# Single Substitutions in a Nanobody Against a Bacterial RidA Family Protein

Target, a bacterial RidA family protein: MARIPIAPPGMKDQRPRYTLGWRVGNTIYVAGQLPYDKDGNLVGKGDIKAQTRRIFEQIKMIVEAGGGKMDDVVKVTVFVIDVRYREAYGEVRSEFFGPNPPASTLVQISNLAIPEALIEIEAVAALDS

Starting nanobody, numbered sequentially along the chain: QVQLVESGGGSVQAGGSLRLSCAASGVTDRILYMGWFRQAPGKQREFVAAIAARSGSIYYADSVKGRFTITRDNAKNTMYLQMDSLKPEDTAVYYCNARLISKTDKLLEYWGQGTQVTVSS

This is the structural model for those sequences.
Amino acid sequence: MARIPIAPPGMKDQRPRYTLGWRVGNTIYVAGQLPYDKDGNLVGKGDIKAQTRRIFEQIKMIVEAGGGKMDDVVKVTVFVIDVRYREAYGEVRSEFFGPNPPASTLVQISNLAIPEALIEIEAVAALDS
Amino acid sequence: QVQLVESGGGSVQAGGSLRLSCAASGVTDRILYMGWFRQAPGKQREFVAAIAARSGSIYYADSVKGRFTITRDNAKNTMYLQMDSLKPEDTAVYYCNARLISKTDKLLEYWGQGTQVTVSS
């Protein structure tokens, strides 16, 4: 089964440190996203909704560069530094998904790789074709 | 074979406009996206704009957002870049790019030969 690395044209490529996403057959695996601008600087400091929105925009870019659409996302795993962010996260999440949102895990962790990051999200998409 | 042919480049004064075209021929595989990149002398090739083929989502580099407009005519397999309010720093060779996936799940990437855009002050 072919494994295709995904490098969306509008995102900073993180290779060789890691690949933003992989397409394997009709499945797209999206690396955990932190809310970065095009230069790799964190956006939305202190703002859980801004960080969540930016992350979902990044996931959308990766899924689309792999040949999918956001409706193809079937699983998200959400890491927050404070579980009390769940409601604000959920409000933003609803902006990106229709009536059948992905299967979801949300857990609180102690820290993320960047001190000012409040949330990280990884995703899996399953394409029909 | 897939060919990407750019046209519409040229010289213009700052503040002017140009419209680039990229005609794709020989396409038998699924297009994942089409886009424009540019390279100024002595600099790395940089992203300008792209369209995701399946969703129609459009992305721009911050440096061109609000001044450039990318469109695609699916019937003609042609992509356009309308460049307005041009600045001397937009001077570069502009390349059409397409990424496709083959029926056997191989990533195929194609580049045009490039078209020169020169913006004088």

All structures here are computed models, and whether a change raises, lowers or preserves binding is likewise a computed judgement, not a measurement.

1. The first mutant carries Tyr59 to Asn, in CDR2. In the template, Tyr59 hydrogen-bonds to the target's Lys60 and Glu64 and lies against Met61, all on one helix. Where Tyr59 to Asn is made, this binder's predicted affinity falls steeply. The model finds no reliable placement for the mutant, so its new contacts cannot be read. Asn is polar but much smaller and has no aromatic ring, which probably leaves it a poor substitute. The template remains the starting nanobody.

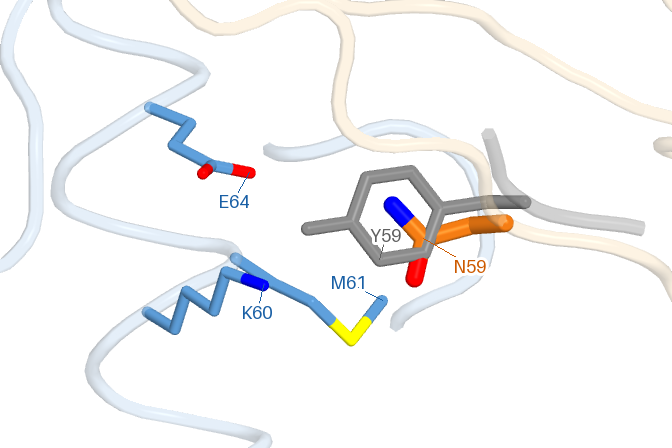
Tyr59 to Asn near the target's Lys60, Met61 and Glu64, with the old side chain gray, the new one orange and the target's residues blue. Throughout, dashed lines are the polar contacts of just the one model drawn; the description keeps to bonds found in a majority of the models.

2. The next substitution is Ile101 to Lys, in CDR3. Ile101 rests against the target's Ile4 and Arg23, two strand residues. Introducing Ile101 to Lys should make binding much weaker, according to the prediction. Again the modelled complex is too uncertain to show what Lys101 would touch. A likely reason is charge: Lys swaps a greasy side chain for a positive one, close to a target arginine that is also positive. The template is unchanged.

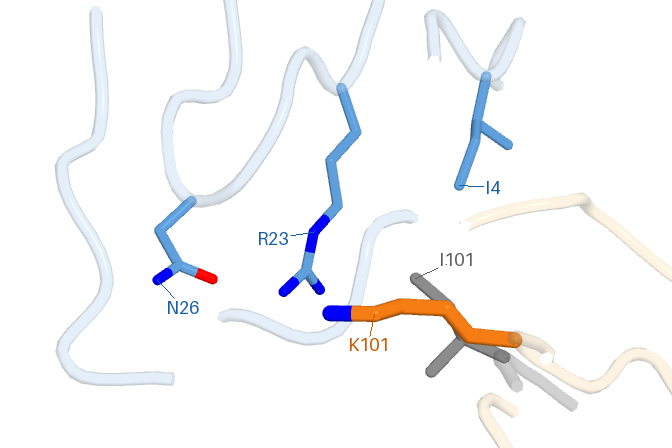
Ile101 to Lys near the target's Ile4, Arg23 and Asn26.

3. This mutant carries Ala52 to Met, in CDR2. The small Ala52 touches only Glu64 on the target's helix. With Ala52 to Met, binding comes out much stronger than for the template, by prediction. Met52 keeps the contact with Glu64 and adds one with Pro9, in a target loop. Elsewhere, the binder's Tyr33 gains a contact with Ala65, while its Asp62 loses one with Lys38. The longer, flexible, nonpolar side chain probably covers more of the target's surface than alanine can. Met52 is carried forward into the template.

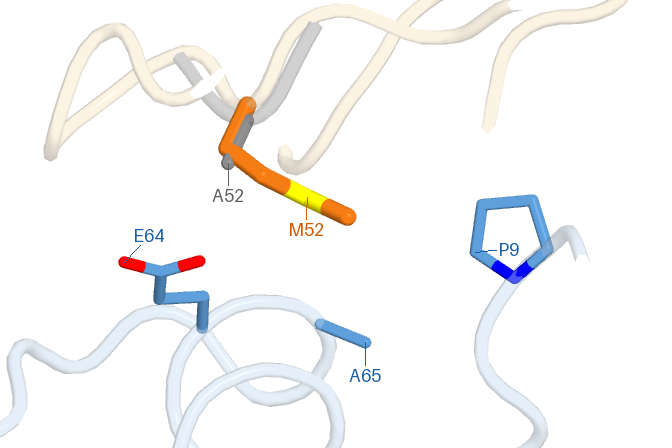
Ala52 to Met near the target's Pro9, Glu64 and Ala65.

4. On the template with Met52, the substitution is Tyr33 to Trp, in CDR1. Tyr33 lies against the target's Pro9 and Ala65. Tyr33 to Trp: a better binder, the prediction says, by a plain margin. Trp33 meets the same two residues, so the list of contacts does not itself explain the gain. One plausible inference is that the larger aromatic surface of Trp covers these nonpolar neighbors more fully. Trp33 joins Met52 in the template.

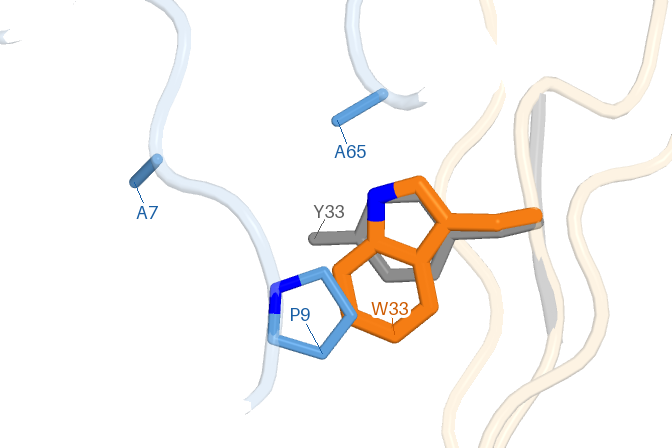
Tyr33 to Trp near the target's Ala7, Pro9 and Ala65.

5. The next mutant carries Arg30 to Glu, also in CDR1. Arg30 sits close to the target's Arg23, positive charge near positive charge, and makes no other notable contact. Owing to Arg30 to Glu, the complex is predicted to stay about as strong as before. Glu30 reverses the charge but settles into no steady contact with the target. Removing the like-charge pairing therefore seems to bring little, perhaps because Glu30 forms no lasting partnership with Arg23. The template keeps Arg30.

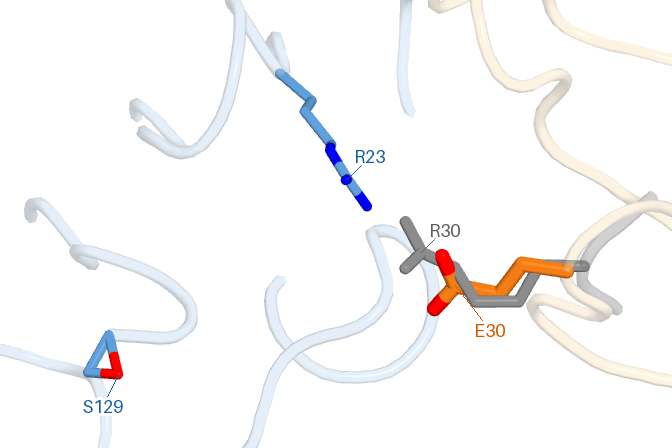
Arg30 to Glu near the target's Arg23 and Ser129.

6. Position 101 in CDR3 returns, now as Ile101 to Ala. As before, Ile101 covers part of the target's Ile4 and Arg23. The predicted outcome of Ile101 to Ala is no real change in binding to the target. Ala101 keeps only a marginal touch on Ile4 and loses Arg23. Set beside the lysine mutant, this suggests that the full bulk of isoleucine is not essential here, and that a small nonpolar residue is tolerated where a long charged one is not. Ile101 stays in the template.

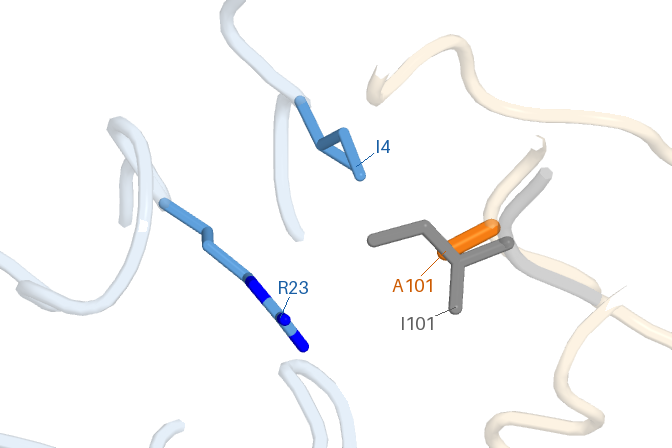
Ile101 to Ala near the target's Ile4 and Arg23.

7. This substitution is Arg54 to Gln, in CDR2. Arg54 forms a salt bridge with the target's Asp72, hydrogen-bonds to the backbone of Gly67 and lies along Lys69, whose charge matches its own. Where Arg54 to Gln is made, this binder's predicted affinity is preserved. Gln54 loses the salt bridge and the hydrogen bond but still rests on Gly67 and Lys69. The benefit of the salt bridge may be partly cancelled by the nearby lysine. Arg54 stays.

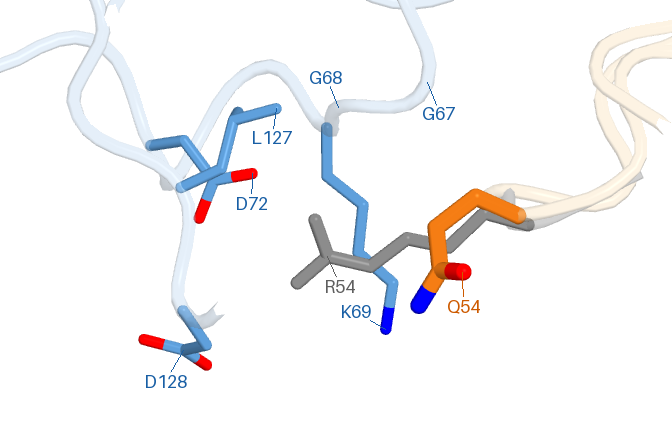
Arg54 to Gln near the target's Gly67, Gly68, Lys69, Asp72, Leu127 and Asp128.

8. Next door in CDR2, the mutant carries Ser55 to Lys. Ser55 hydrogen-bonds to the target's Glu64 and sits snugly against it. Introducing Ser55 to Lys should make binding much weaker, as the model sees it. No dependable pose emerges, so any new contacts remain unknown. Opposite charge to Glu64 is evidently not enough to rescue the change. Lysine is far longer than serine, and the target's own Lys69 is nearby, so crowding and repulsion are both possible causes. The template keeps Ser55.

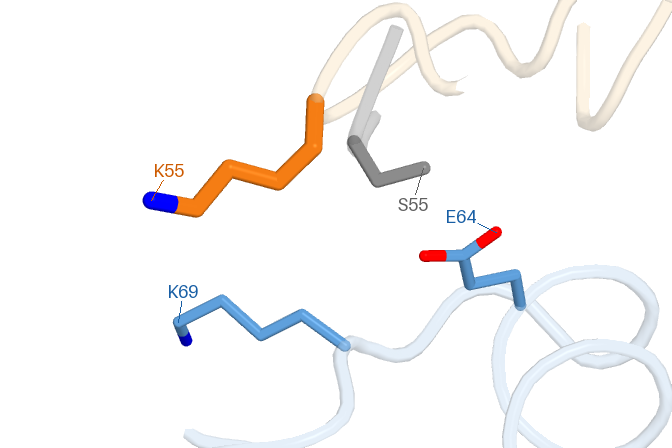
Ser55 to Lys near the target's Glu64 and Lys69.

9. Arg54 is revisited with Arg54 to Lys, which keeps the positive charge. The template's arginine has its salt bridge with the target's Asp72, its hydrogen bond to the Gly67 backbone and its contact with Lys69. With Arg54 to Lys, binding comes out about equal to the template, by prediction. Lys54 lies against Gly67, Gly68 and Lys69, without the salt bridge or the hydrogen bond. As with glutamine, contact with this loop appears to be enough. The template is unchanged.

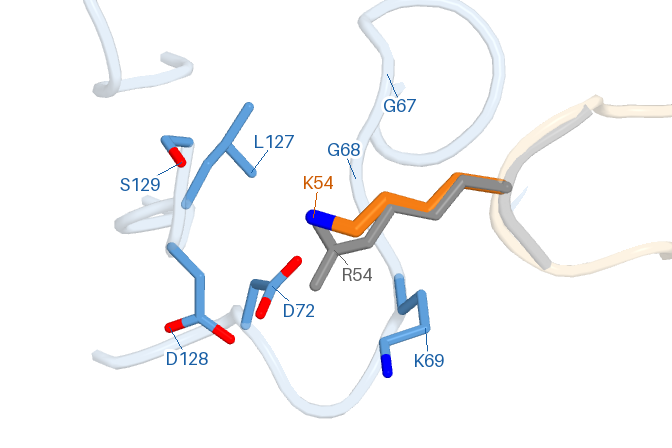
Arg54 to Lys near the target's Gly67, Gly68, Lys69, Asp72, Leu127, Asp128 and Ser129.

10. The next substitution is Ser57 to Trp, in CDR2. Ser57 is small and hydrogen-bonds to both Lys60 and Glu64 on the target's helix. Ser57 to Trp: a much worse binder, in the model's estimate. The mutant's pose is not trustworthy enough to list contacts. Tryptophan lacks serine's hydroxyl and is far bulkier, so it probably gives up the polar contacts and crowds a place suited to a small residue. Ser57 remains.

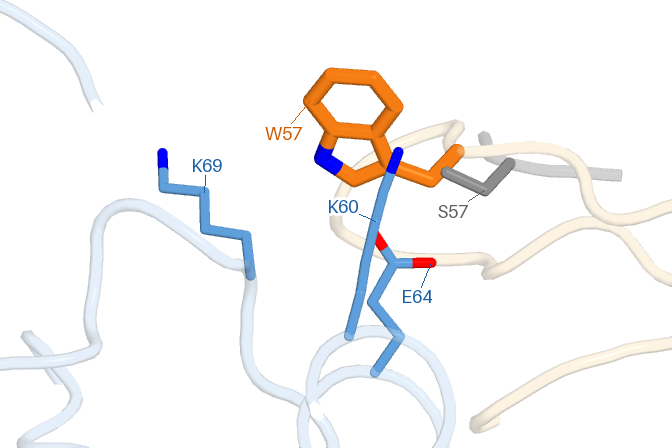
Ser57 to Trp near the target's Lys60, Glu64 and Lys69.

11. Position 55 in CDR2 is tried again, as Ser55 to Thr. The template's Ser55 both hydrogen-bonds to and touches the target's Glu64. Owing to Ser55 to Thr, the complex is predicted to hold as well as before, neither stronger nor weaker. Thr55 keeps both interactions with Glu64 and adds a contact with Lys69, while the binder's Arg54 also reaches Gly68. Threonine retains the hydroxyl and adds just one methyl group, which likely explains why it is tolerated. The extra contacts bring no predicted gain, and Ser55 stays.

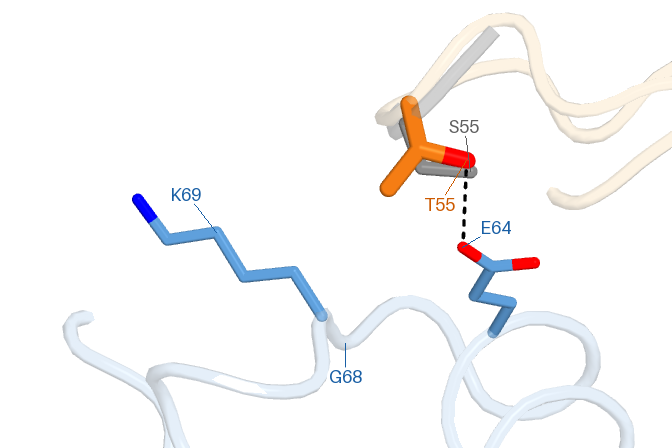
Ser55 to Thr near the target's Glu64, Gly68 and Lys69.

12. This mutant carries Met52 to His, at the CDR2 position altered earlier. In the current template, Met52 touches the target's Pro9, Glu64 and Ala65. The predicted outcome of Met52 to His is a large loss of binding to the target. The model offers no firm placement for the histidine. His is more polar and less flexible than Met, so it probably suits the nonpolar Pro9 and Ala65 less well. Met52 stays in the template.

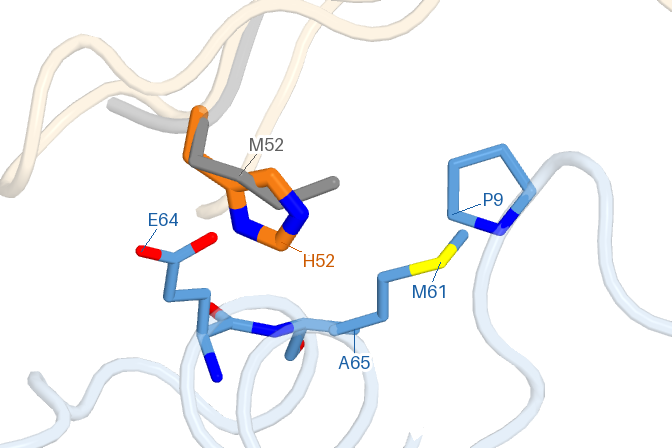
Met52 to His, laid onto the earlier design's pose, near the target's Pro9, Met61, Glu64 and Ala65.

13. Ser55 to Asp brings a negative charge to CDR2. The serine it replaces hydrogen-bonds to the target's Glu64 and lies against it. Where Ser55 to Asp is made, this binder's predicted affinity drops sharply. The modelled interface is too unsettled to interpret contact by contact. Here the simplest inference is repulsion, since aspartate and Glu64 are both negatively charged. The template keeps Ser55.

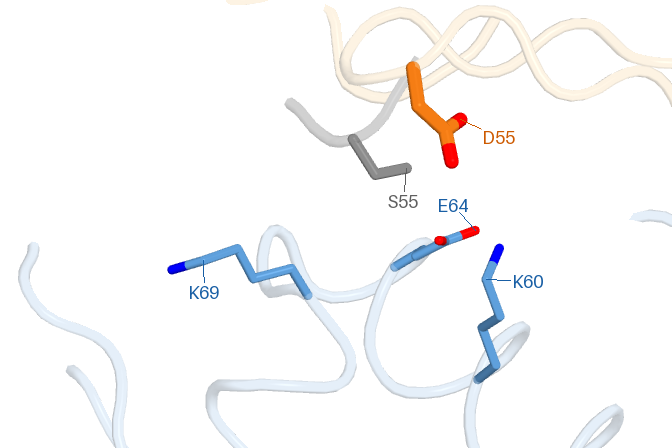
Ser55 to Asp near the target's Lys60, Glu64 and Lys69.

14. In CDR3, the next mutant carries Arg99 to Lys. Arg99 is at the margin of the interface, making only faint contact with the target's Ala7. Introducing Arg99 to Lys should make binding no different, by prediction. Lys99 has no steady contact with the target. The charge is conserved and there was little contact to lose, so a neutral result is unsurprising. Arg99 stays.

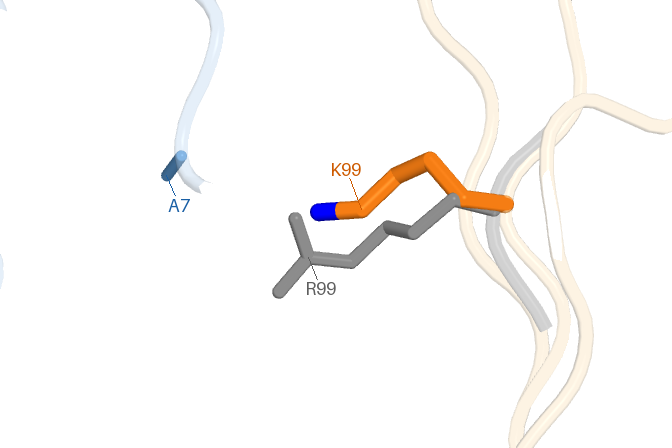
Arg99 to Lys near the target's Ala7.

15. Tyr59 to Phe, in CDR2, removes a hydroxyl and keeps the aromatic ring. Tyr59 hydrogen-bonds to the target's Lys60 and Glu64 and rests on Met61. With Tyr59 to Phe, binding comes out far weaker than for the template, by prediction. Phe59 still covers Met61, but both hydrogen bonds are gone, and the binder's Met52 loses its contact with Ala65. Because the ring is retained, the missing hydroxyl is the likeliest cause. Tyr59 remains.

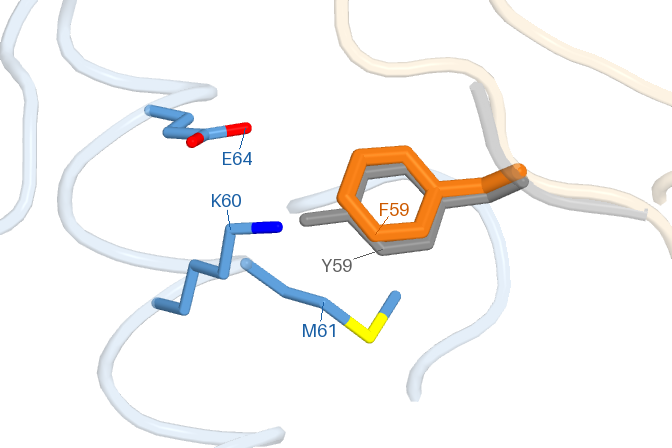
Tyr59 to Phe near the target's Lys60, Met61 and Glu64.

16. The same position now takes Tyr59 to Met. The tyrosine's links are the hydrogen bonds to the target's Lys60 and Glu64 and the contact with Met61. Tyr59 to Met: a much worse binder, the prediction says. Met59 rests on Pro9 and Met61, and the binder's Asp62 touches Lys38, yet neither hydrogen bond survives. Added nonpolar contact does not seem to make up for losing the polar ones. The template is unchanged.

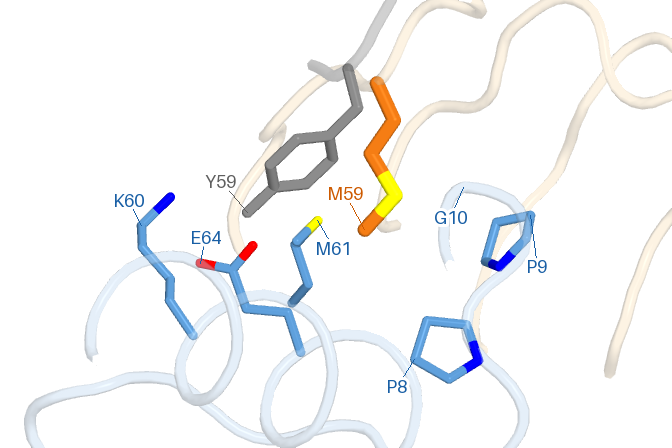
Tyr59 to Met near the target's Pro8, Pro9, Gly10, Lys60, Met61 and Glu64.

17. Arg54 to His is the next substitution in CDR2. Arg54 still has its salt bridge with the target's Asp72, its hydrogen bond to the Gly67 backbone and its contact with Lys69. Owing to Arg54 to His, the complex is expected to stay intact, with binding about the same. His54 lies against Gly67, Gly68 and Lys69, and the binder's Arg30 now hydrogen-bonds to the Gly67 backbone. That new bond may offset part of what is lost. Arg54 stays.

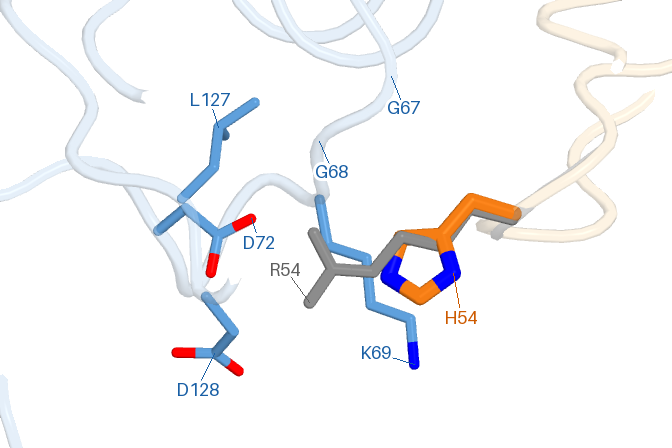
Arg54 to His near the target's Gly67, Gly68, Lys69, Asp72, Leu127 and Asp128.

18. Tyr59 to Asn, the substitution of the first mutant, is made again, this time beside Met52 and Trp33. Tyr59 has the same partners as before: the target's Lys60, Glu64 and Met61. The predicted outcome of Tyr59 to Asn is a large loss of binding to the target. This time a pose can be read: Asn59 hydrogen-bonds to the backbone of Pro9 but abandons all three helix residues, and Met52 loses Ala65. One new polar contact apparently cannot replace tyrosine's set. The template keeps Tyr59.

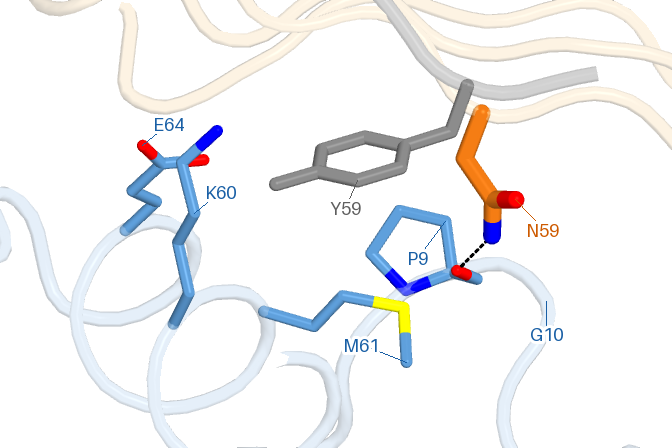
Tyr59 to Asn near the target's Pro9, Gly10, Lys60, Met61 and Glu64.

The best design overall is therefore the template with Ala52 to Met and Tyr33 to Trp, predicted to bind far better than the starting nanobody.

Final nanobody: QVQLVESGGGSVQAGGSLRLSCAASGVTDRILWMGWFRQAPGKQREFVAAIMARSGSIYYADSVKGRFTITRDNAKNTMYLQMDSLKPEDTAVYYCNARLISKTDKLLEYWGQGTQVTVSS

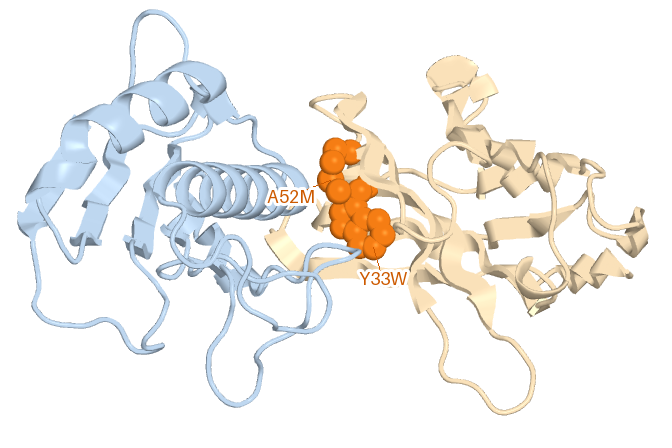
The whole final complex, with the target pale blue, the binder pale orange and the side chains that differ from the start, Met52 and Trp33, as orange spheres.

## What this target wants from a binder

The predictions favor a CDR2 that combines polar and nonpolar contacts along the target's helix. Position 59 calls for tyrosine: Asn, Phe and Met are all predicted to be far worse, and each readable pose lacks the hydrogen bonds to Lys60 and Glu64. Position 55 favors a small hydroxyl residue facing Glu64. Serine and threonine serve about equally, while either charge is predicted to be costly. Position 57 also seems to want a small polar residue, though only tryptophan tests this.

Around Pro9 and Ala65, the predictions favor nonpolar surface. Methionine at position 52 does much better than alanine or histidine, and tryptophan at position 33 is plainly better than tyrosine.

Other positions are more forgiving. At 54, Gln, Lys and His all match Arg, so a salt bridge with Asp72 appears dispensable. At 101, a nonpolar residue of either size will do, but lysine near Arg23 is best avoided. Single conservative or charge-reversing changes at 99 and 30 make no predicted difference, so effort is better spent on the central contacts.